Reading the interface of a minibinder against a Paracoccaceae toxin

The target is a toxin from Paracoccaceae, possibly a single domain of the full protein, and the binder is an 82-residue helical miniprotein.

Target sequence: MTKTIKWNAEKEKQLEEDTTRSHVSFPDCVIAIEEGRVLNNLAHPTRENQRILILNIEDYAYVVPYVLEEDGSWFLKTVFPSRKHTALYLTREKP

Starting design: QSFLENIREEFEENIADLRGQIEKLRAGESSDPEKLKRSAYGLIESNTALADQFPDAFPELAAEVRELVRELKEALAAFEAQ

The predicted pose of the binder on its target:
């Protein structure tokens, strides 16, 4: 039942220092996952441990590439916003 | 929609976004130049991450993204110099 979510500390620092886009962090991704705000969770067709999450964070879609490790933990590689997935999954039209 | 379809769509959307940003910077006029520069820096970082994370899934699209990032950096530098 309990899953472990991990990430690289250097990448976390890079993401938290990026002021040129949304301030979405790996802990923000964890909160979204725990709150069930997962829009999709997809595996690579031949590299089964390579996956992406699509998360709803404050009514915007984010893509989170991750590796499913042998012990069942999720190793988050990065997170970035997706305008197309926001339109697709959140049924929001741009004014 | 499959894993690979989602990644292709990310590449295609980002290629369009990169091209649009380059055109805006090369035009040299903006009602909000600081927002334009922030958007450019964000696209550079996001697309570097995208291409680094998925270099093999769509290698021609990844190569195009890397070239457009290079062009965007040049356009941004020219914009900041004026």
């Amino acid at each position: 039942m309990t899953k472990t979510i991990k990430w690289n500390a250097e990448k976390e620092k890079q993401l938290e220092e990026d002021t040129t886009r949304s301030h979405v962090s790996f802990p923000d991704c964890v909160i979204a996952i725990e709150e069930g705000r997962v829009l999709n969770n997809l595996a690579h067709p031949t590299r089964e441990n390579q996956r992406i999450l699509i998360l709803n964070i404050e009514d915007y879609a984010y893509v989170v590439p991750y590796v499913l490790e042998e012990d069942g933990s999720w190793f988050l590689k990065t997170v970035f916003p997706s305008r197309k997935h926001t339109a697709l999954y959140l049924t929001r039209e741009k004014p | 929609q499959s894993f690979l379809e989602n990644i292709r769509e990310e590449f295609e959307e980002n290629i369009a976004d990169l091209r649009g940003q380059i055109e805006k910077l090369r035009a040299g006029e903006s009602s909000d130049p600081e927002k334009l520069k922030r958007s450019a820096y964000g696209l550079i970082e996001s697309n570097t991450a995208l291409a680094d994370q998925f270099p093999d899934a769509f290698p021609e699209l990844a190569a195009e993204v890397r070239e457009l990032v290079r062009e965007l950096k040049e356009a941004l530098a020219a914009f900041e110099a004026q």

The starting design meets the target mainly through its first two helices. On helix 1, Phe3 lies against target Leu42, Ile52 and the Ala43 to Pro45 stretch, while Glu10, Glu13 and Asp17 face the target segment from Phe80 to His85. Helix 2 passes target Asp18 and Thr20, and near its end the binder's Gln53 and Phe54 reach target Pro65.

All structures and binding changes described here are computed, and none is measured in the lab. Each design is made from, and compared with, the best one so far, called the parent sequence. Mutations always refer to the binder.

Design 1. Phe3Ser replaces a helix 1 ring that contacts target Leu42, Ala43, His44, Pro45, Arg51 and Ile52. The modelled interface deteriorates, and the binder can no longer be placed reliably. A small polar serine probably leaves this largely nonpolar patch uncovered. The starting design remains the parent sequence.

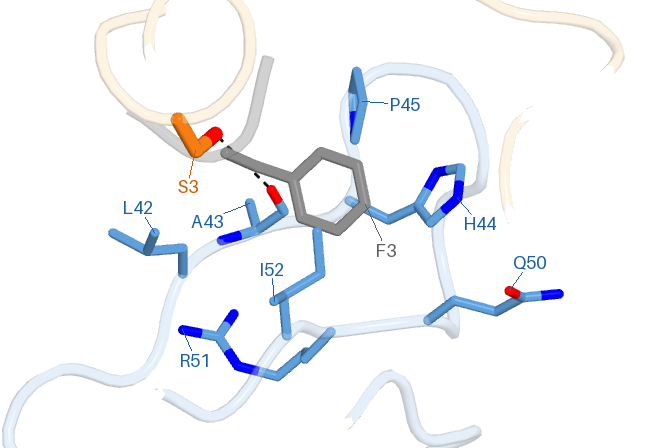
Phe3Ser beside target Leu42, Pro45 and Ile52, with the old side chain gray, the new one orange and target residues blue. Dashes in these pictures mark polar contacts in a single prediction; the text counts only contacts that most of the models share.

Design 2. Phe3Met + Leu4Gln changes the same ring and its neighbour, which rests on target Pro45. Predicted affinity is lower, and the pair is dropped. The binding position is uncertain, so new contacts cannot be assigned. Methionine is nonpolar but lacks a flat, rigid face, and glutamine puts a polar group beside proline, so either could be responsible.

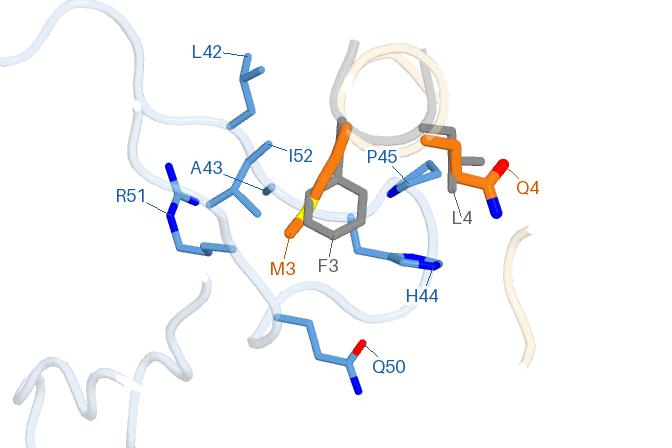
Phe3Met + Leu4Gln, overlaid on the parent pose, near target Leu42, Pro45 and Ile52.

Design 3. Leu4Met + Glu10Ala alters the contact with target Pro45 and shortens a glutamate that touches target Phe80 and hydrogen-bonds to Ser82 and His85. The combination is predicted to be deleterious and is discarded. No dependable arrangement emerges. Alanine cannot make those side-chain bonds, though the methionine may share the blame.

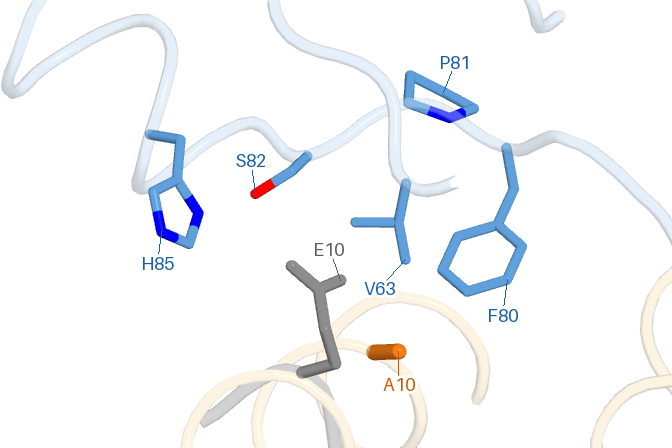
Glu10Ala with target Phe80, Ser82 and His85.

Design 4. Phe54Met acts on the loop after helix 2, where the ring leans on target Pro65. The modelled interface deteriorates, leaving the binder's placement unresolved, and Phe54 stays. Aromatic rings stack well against proline, and a flexible methionine probably offers a poorer fit despite also being hydrophobic.

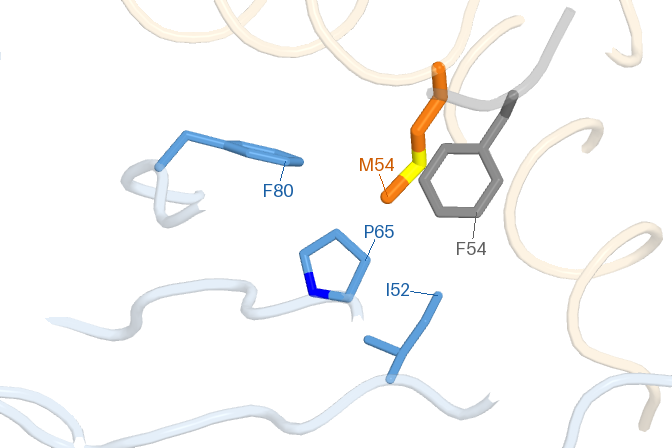
Phe54Met among target Ile52, Pro65 and Phe80.

Design 5. Phe3Val puts a short, branched side chain in place of the ring lying against target Leu42, Pro45 and Ile52. Predicted affinity is lower, again without a trustworthy pose, so the parent sequence stands. Since both valine and serine fall short, the site seems to need size as well as nonpolar character.

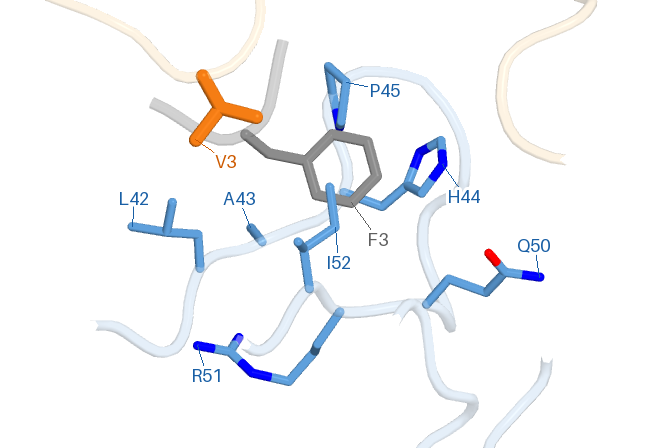
Phe3Val facing target Leu42 to Pro45 and Gln50 to Ile52.

Design 6. Phe3His + Glu10Gln changes the ring on the target's Leu42 patch and the carboxylate bonded to its Ser82 and His85. This pair is predicted to be deleterious and is not kept. The model does not settle on a binding mode. Both mutations roughly preserve shape, which suggests that the greater polarity of histidine, the lost charge, or both, matter.

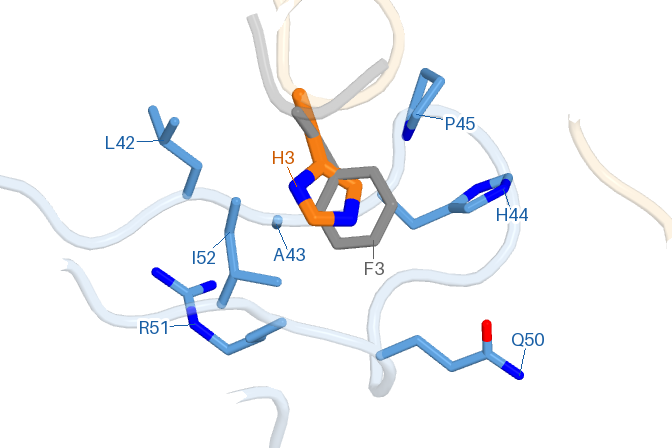
Phe3His, superimposed on the parent pose, with target Leu42, His44, Pro45 and Ile52.

Design 7. Gln1Val + Gln53Arg replaces an N-terminal residue that grazes target Leu42 and Leu88, and a helix 2 residue in contact with target Pro65 and Lys77. The modelled interface deteriorates, and both glutamines remain. Arginine near Lys77 could be repelled, but with the binder's position in doubt and valine changed too, this is conjecture.

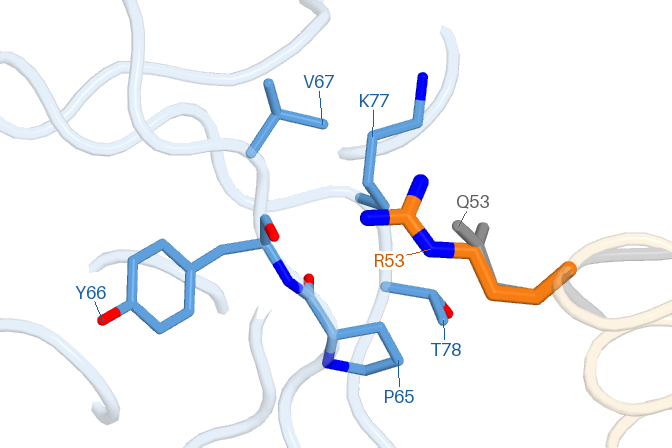
Gln53Arg, placed on the parent pose, near target Pro65 and Lys77.

Design 8. Gly20Ala + Glu45His combines a helix 1 position that has no consistent target contact with a helix 2 glutamate sitting against target Asp18, a like charge. Predicted affinity is much higher, and this becomes the parent sequence. His45 hydrogen-bonds to the backbone of target Val79, and the binder shifts. Phe3 trades target Ala43, His44 and Arg51 for Ile54 and His85, while Glu10 settles against Ser82. Relief of charge repulsion is a plausible cause. Ala20 still makes no regular contact, but alanine favors a helix more than glycine does and may also contribute.

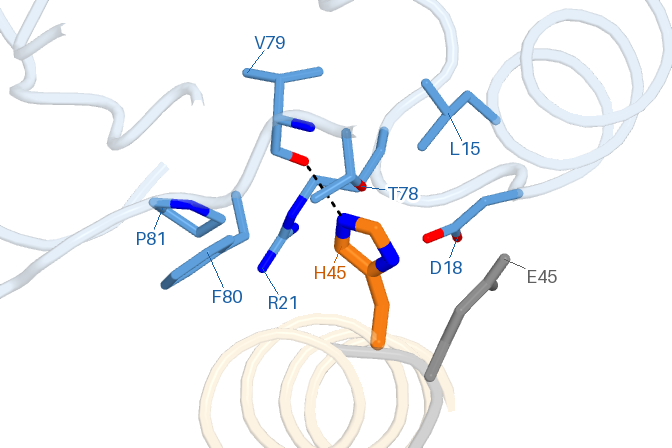
Glu45His with target Asp18, Val79 and Phe80.

Design 9. Glu13Met + Tyr41Lys removes a helix 1 glutamate that now forms salt bridges with target Arg83 and Lys84, and a helix 2 tyrosine that brushes target Asp18 and Thr20. The modelled interface improves, and both mutations are carried forward. Met13 lies along Arg83 and Lys84, and binder Asn6 gains contact with Lys84. These basic residues have long hydrocarbon stems, which methionine may cover to advantage. Lys41 makes only glancing contact, although its charge could complement Asp18, so the credit cannot be divided.

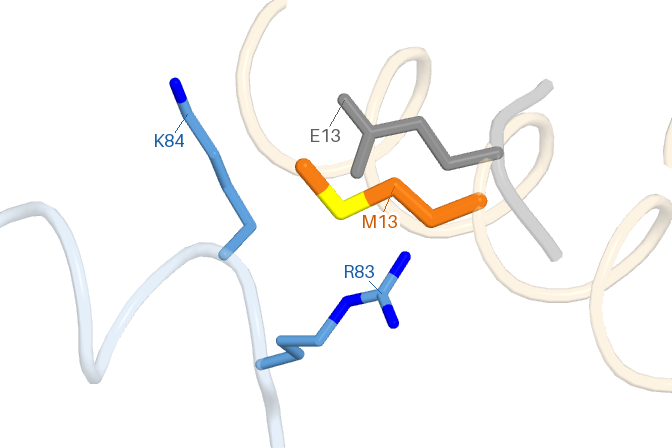
Glu13Met alongside target Arg83 and Lys84.

Design 10. Asp17Phe + Arg38Ile exchanges two charged residues for hydrophobic ones. Asp17 forms a salt bridge with target Arg83, whereas Arg38 only skims target Thr20. The pair is predicted to be strongly deleterious and is rejected. The binder has no reliable placement. Losing the salt bridge is the more obvious explanation, but Arg38Ile is not tested separately.

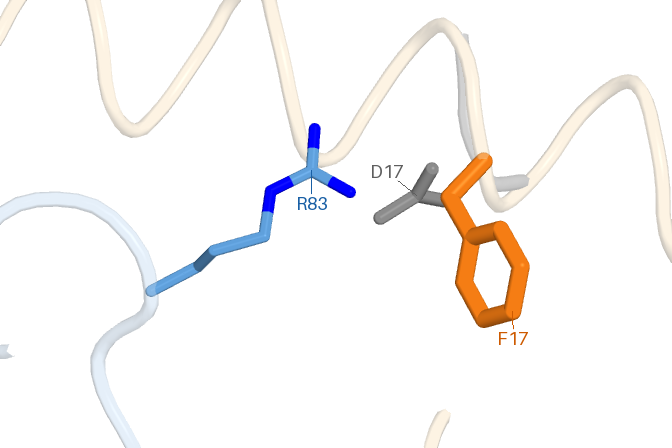
Asp17Phe, overlaid on the parent pose, next to target Arg83.

Design 11. Glu10Leu + Pro55Asp replaces the glutamate that hydrogen-bonds to target Ser82 and the backbone of Arg83 and Lys84, plus a loop proline at the fringe of target Arg47. The combination is predicted to be neutral, and the parent sequence is unchanged. Leu10 still touches Ser82 and Lys84 but loses the hydrogen bonds, while Asp55 and binder Asp56 both form salt bridges with Arg47. A gain may be offsetting a loss, or both changes may matter little.

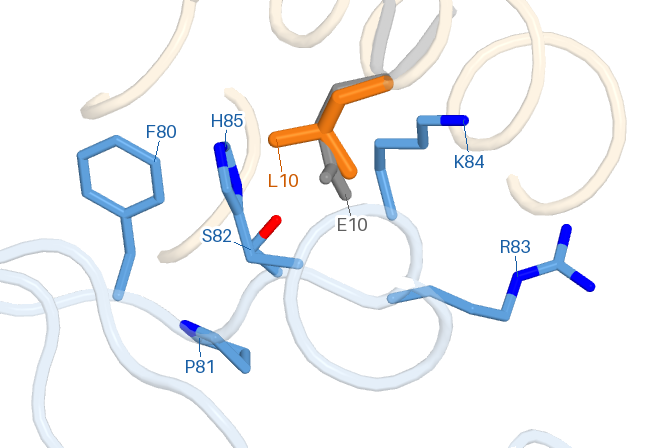
Glu10Leu against the target segment from Phe80 to His85.

Design 12. Asp56Glu lengthens a loop side chain that has no lasting target contact in the parent sequence. Predicted affinity is higher, and the mutation is adopted. Glu56 rests against target Thr46, hydrogen-bonds to it and forms a salt bridge with Arg47. The charge is unchanged and the mutation stands alone, so the likely benefit is reach: an extra methylene brings the carboxylate to its partners.

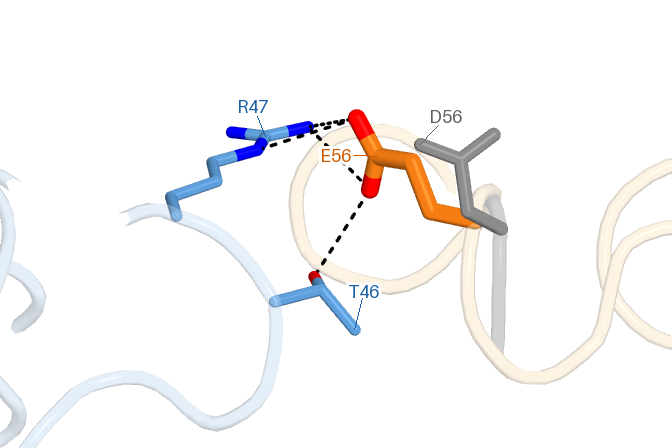
Asp56Glu with target Thr46 and Arg47.

Design 13. Asn6Arg + Ala57Ile enlarges a helix 1 residue touching target Lys84 and a loop residue just within reach of target Thr46. The modelled interface deteriorates, so neither is retained. Arg6 hydrogen-bonds to target His85 and touches Leu88, and Ile57 meets Pro45 and Thr46, but Phe3 loses target Ile54. New contacts at the edges may come at the cost of a well-seated Phe3.

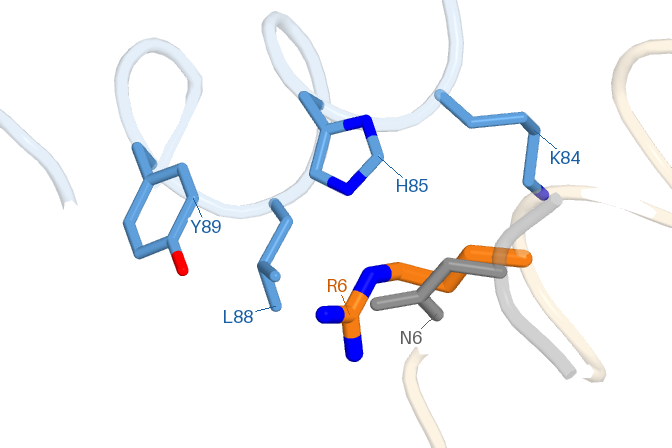
Asn6Arg near target Lys84, His85 and Leu88.

Design 14. Phe3Val + Met13Glu shrinks the ring that now contacts target Leu42, Pro45, Ile52, Ile54 and His85, and restores glutamate beside target Arg83 and Lys84. Predicted affinity is lower, and the parent sequence holds. Val3 reaches only Leu42 and Pro45, and Glu13 hardly engages the basic pair. Glu10 swaps its backbone hydrogen bonds for one to His85, and binder Ser46 replaces Leu50 against target Phe80. The reduced coverage agrees with design 5, though either mutation may contribute.

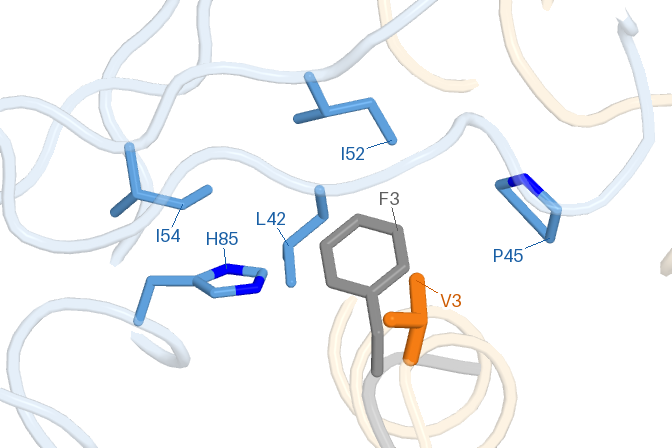
Phe3Val among target Leu42, Pro45, Ile52, Ile54 and His85.

Design 15. Asn6Phe + Gly42Arg adds bulk at the asparagine beside target Lys84 and at a helix 2 glycine with no regular target partner. The modelled interface deteriorates sharply, and the pair is set aside. Phe6 contacts target Leu42, Ile52, Ile54, Val63 and His85, while Arg42 meets Pro81. The binder moves, Phe3 loses Ile54 and His85, and Glu10 no longer rests against Ser82. The new ring seems to compete with Phe3 for the same patch, although the arginine could also drive the shift.

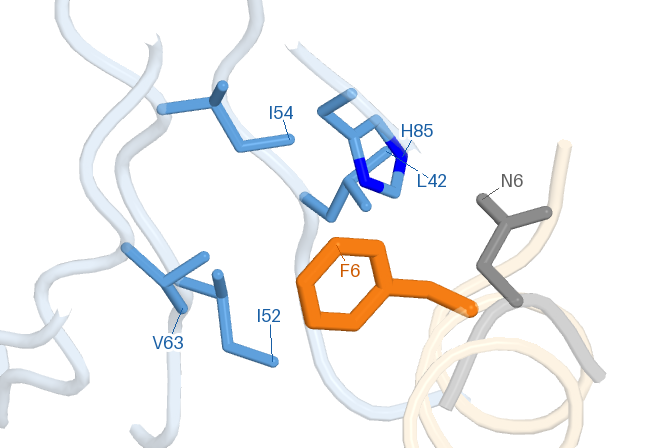
Asn6Phe, with the old binder laid onto the new pose, among target Leu42, Ile52, Ile54, Val63 and His85.

Design 16. Glu9Leu + Lys41Ile replaces a helix 1 glutamate salt-bridged to target Lys84 and a lysine with no persistent target contact in this parent sequence. Predicted affinity is much lower, and both charged residues stay. Leu9 still touches Lys84 but cannot pair with its charge, and Ile41 only grazes target Asp18, Thr19 and Thr20. Lost charge complementarity at either site could be the cause.

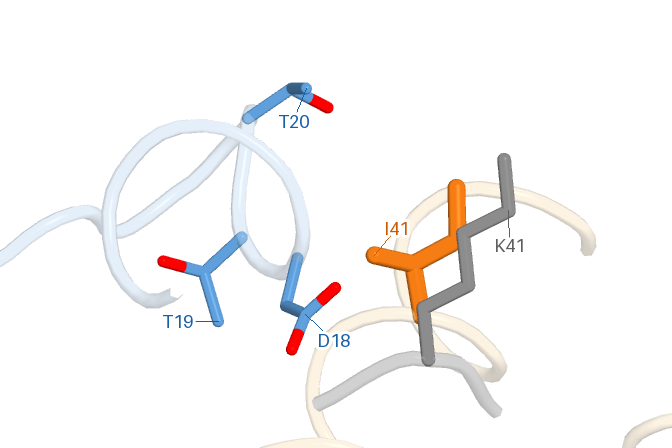
Lys41Ile near target Asp18, Thr19 and Thr20.

Design 17. Met13Phe substitutes a ring for the flexible chain lying along target Arg83 and Lys84. It is predicted to be strongly deleterious and is not carried forward. Phe13 touches the same residues, but the binder shifts: Phe3 leaves target Ile54 and His85 for Ala43 and His44, and Asn6 loses Lys84. A rigid ring probably cannot adapt to this surface as methionine does, and so displaces helix 1.

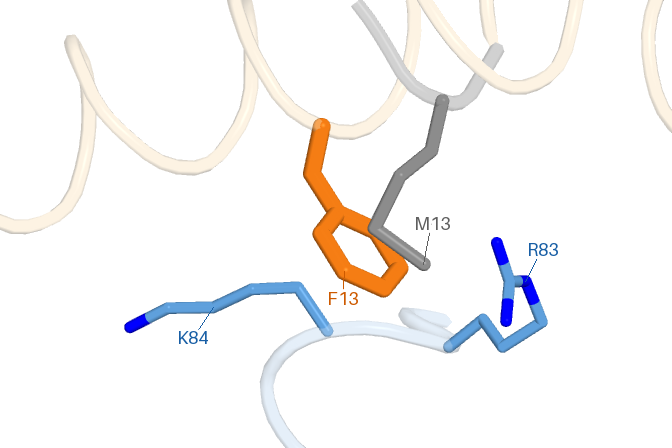
Met13Phe beside target Arg83 and Lys84.

Design 18. Glu10Lys + Phe54Leu reverses the charge bonded to target Ser82 and the Arg83 and Lys84 backbone, and trims a ring now lying against target His44, Pro45 and Ile52. The modelled interface deteriorates severely, and the pair is discarded. No credible pose is found. Lysine cannot accept those hydrogen bonds and brings positive charge to a basic segment, while leucine may repeat the weakness of Met54. Their effects cannot be separated.

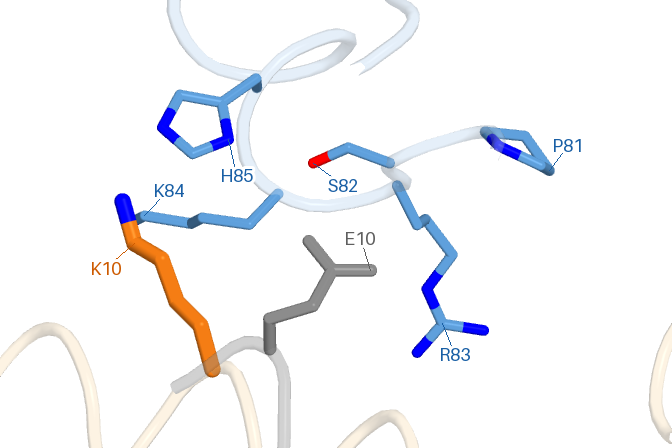
Glu10Lys, superimposed on the parent pose, with target Ser82, Arg83 and Lys84.

The best design overall is design 12, which carries Glu13Met + Gly20Ala + Tyr41Lys + Glu45His + Asp56Glu. Its predicted affinity is much higher than that of the starting design, and its interface is modelled with confidence.

Final design: QSFLENIREEFEMNIADLRAQIEKLRAGESSDPEKLKRSAKGLIHSNTALADQFPEAFPELAAEVRELVRELKEALAAFEAQ

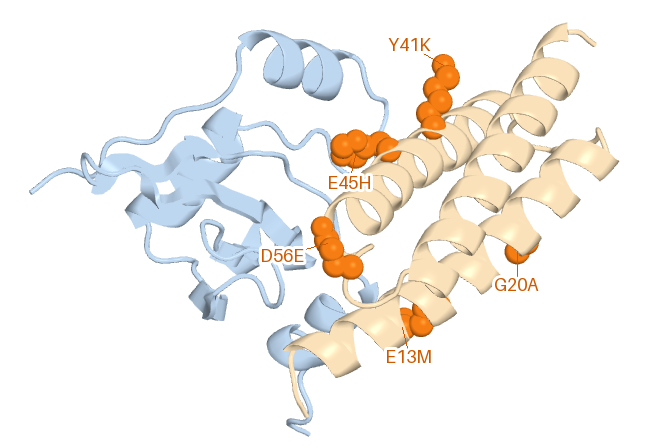
The final complex, with the target pale blue, the binder pale orange and side chains that differ from the start as orange spheres.

The predictions favor two aromatic anchors on the binder: Phe3 against target Leu42, Pro45, Ile52, Ile54 and His85, and Phe54 against target His44, Pro45 and Ile52. Each fares worse when replaced on its own by a non-aromatic residue.

Along target Ser82 to Lys84, they favor acidic side chains at binder positions 9, 10 and 17 around a flexible, nonpolar Met13. This evidence comes mostly from paired mutations, and leucine at position 10 is tolerated in the company of Asp55. On helix 2, the favored design has His45 bonding to the backbone of target Val79, with Ala49 and Leu50 against target Phe80. At position 56, a glutamate long enough to reach target Thr46 and Arg47 is preferred to aspartate.

The clearest things to avoid are smaller side chains at the two anchors and a phenylalanine at position 13. More tentatively, the predictions disfavor an acid at position 45 beside target Asp18, a positive charge at position 10, and bulk at position 6 that unseats Phe3.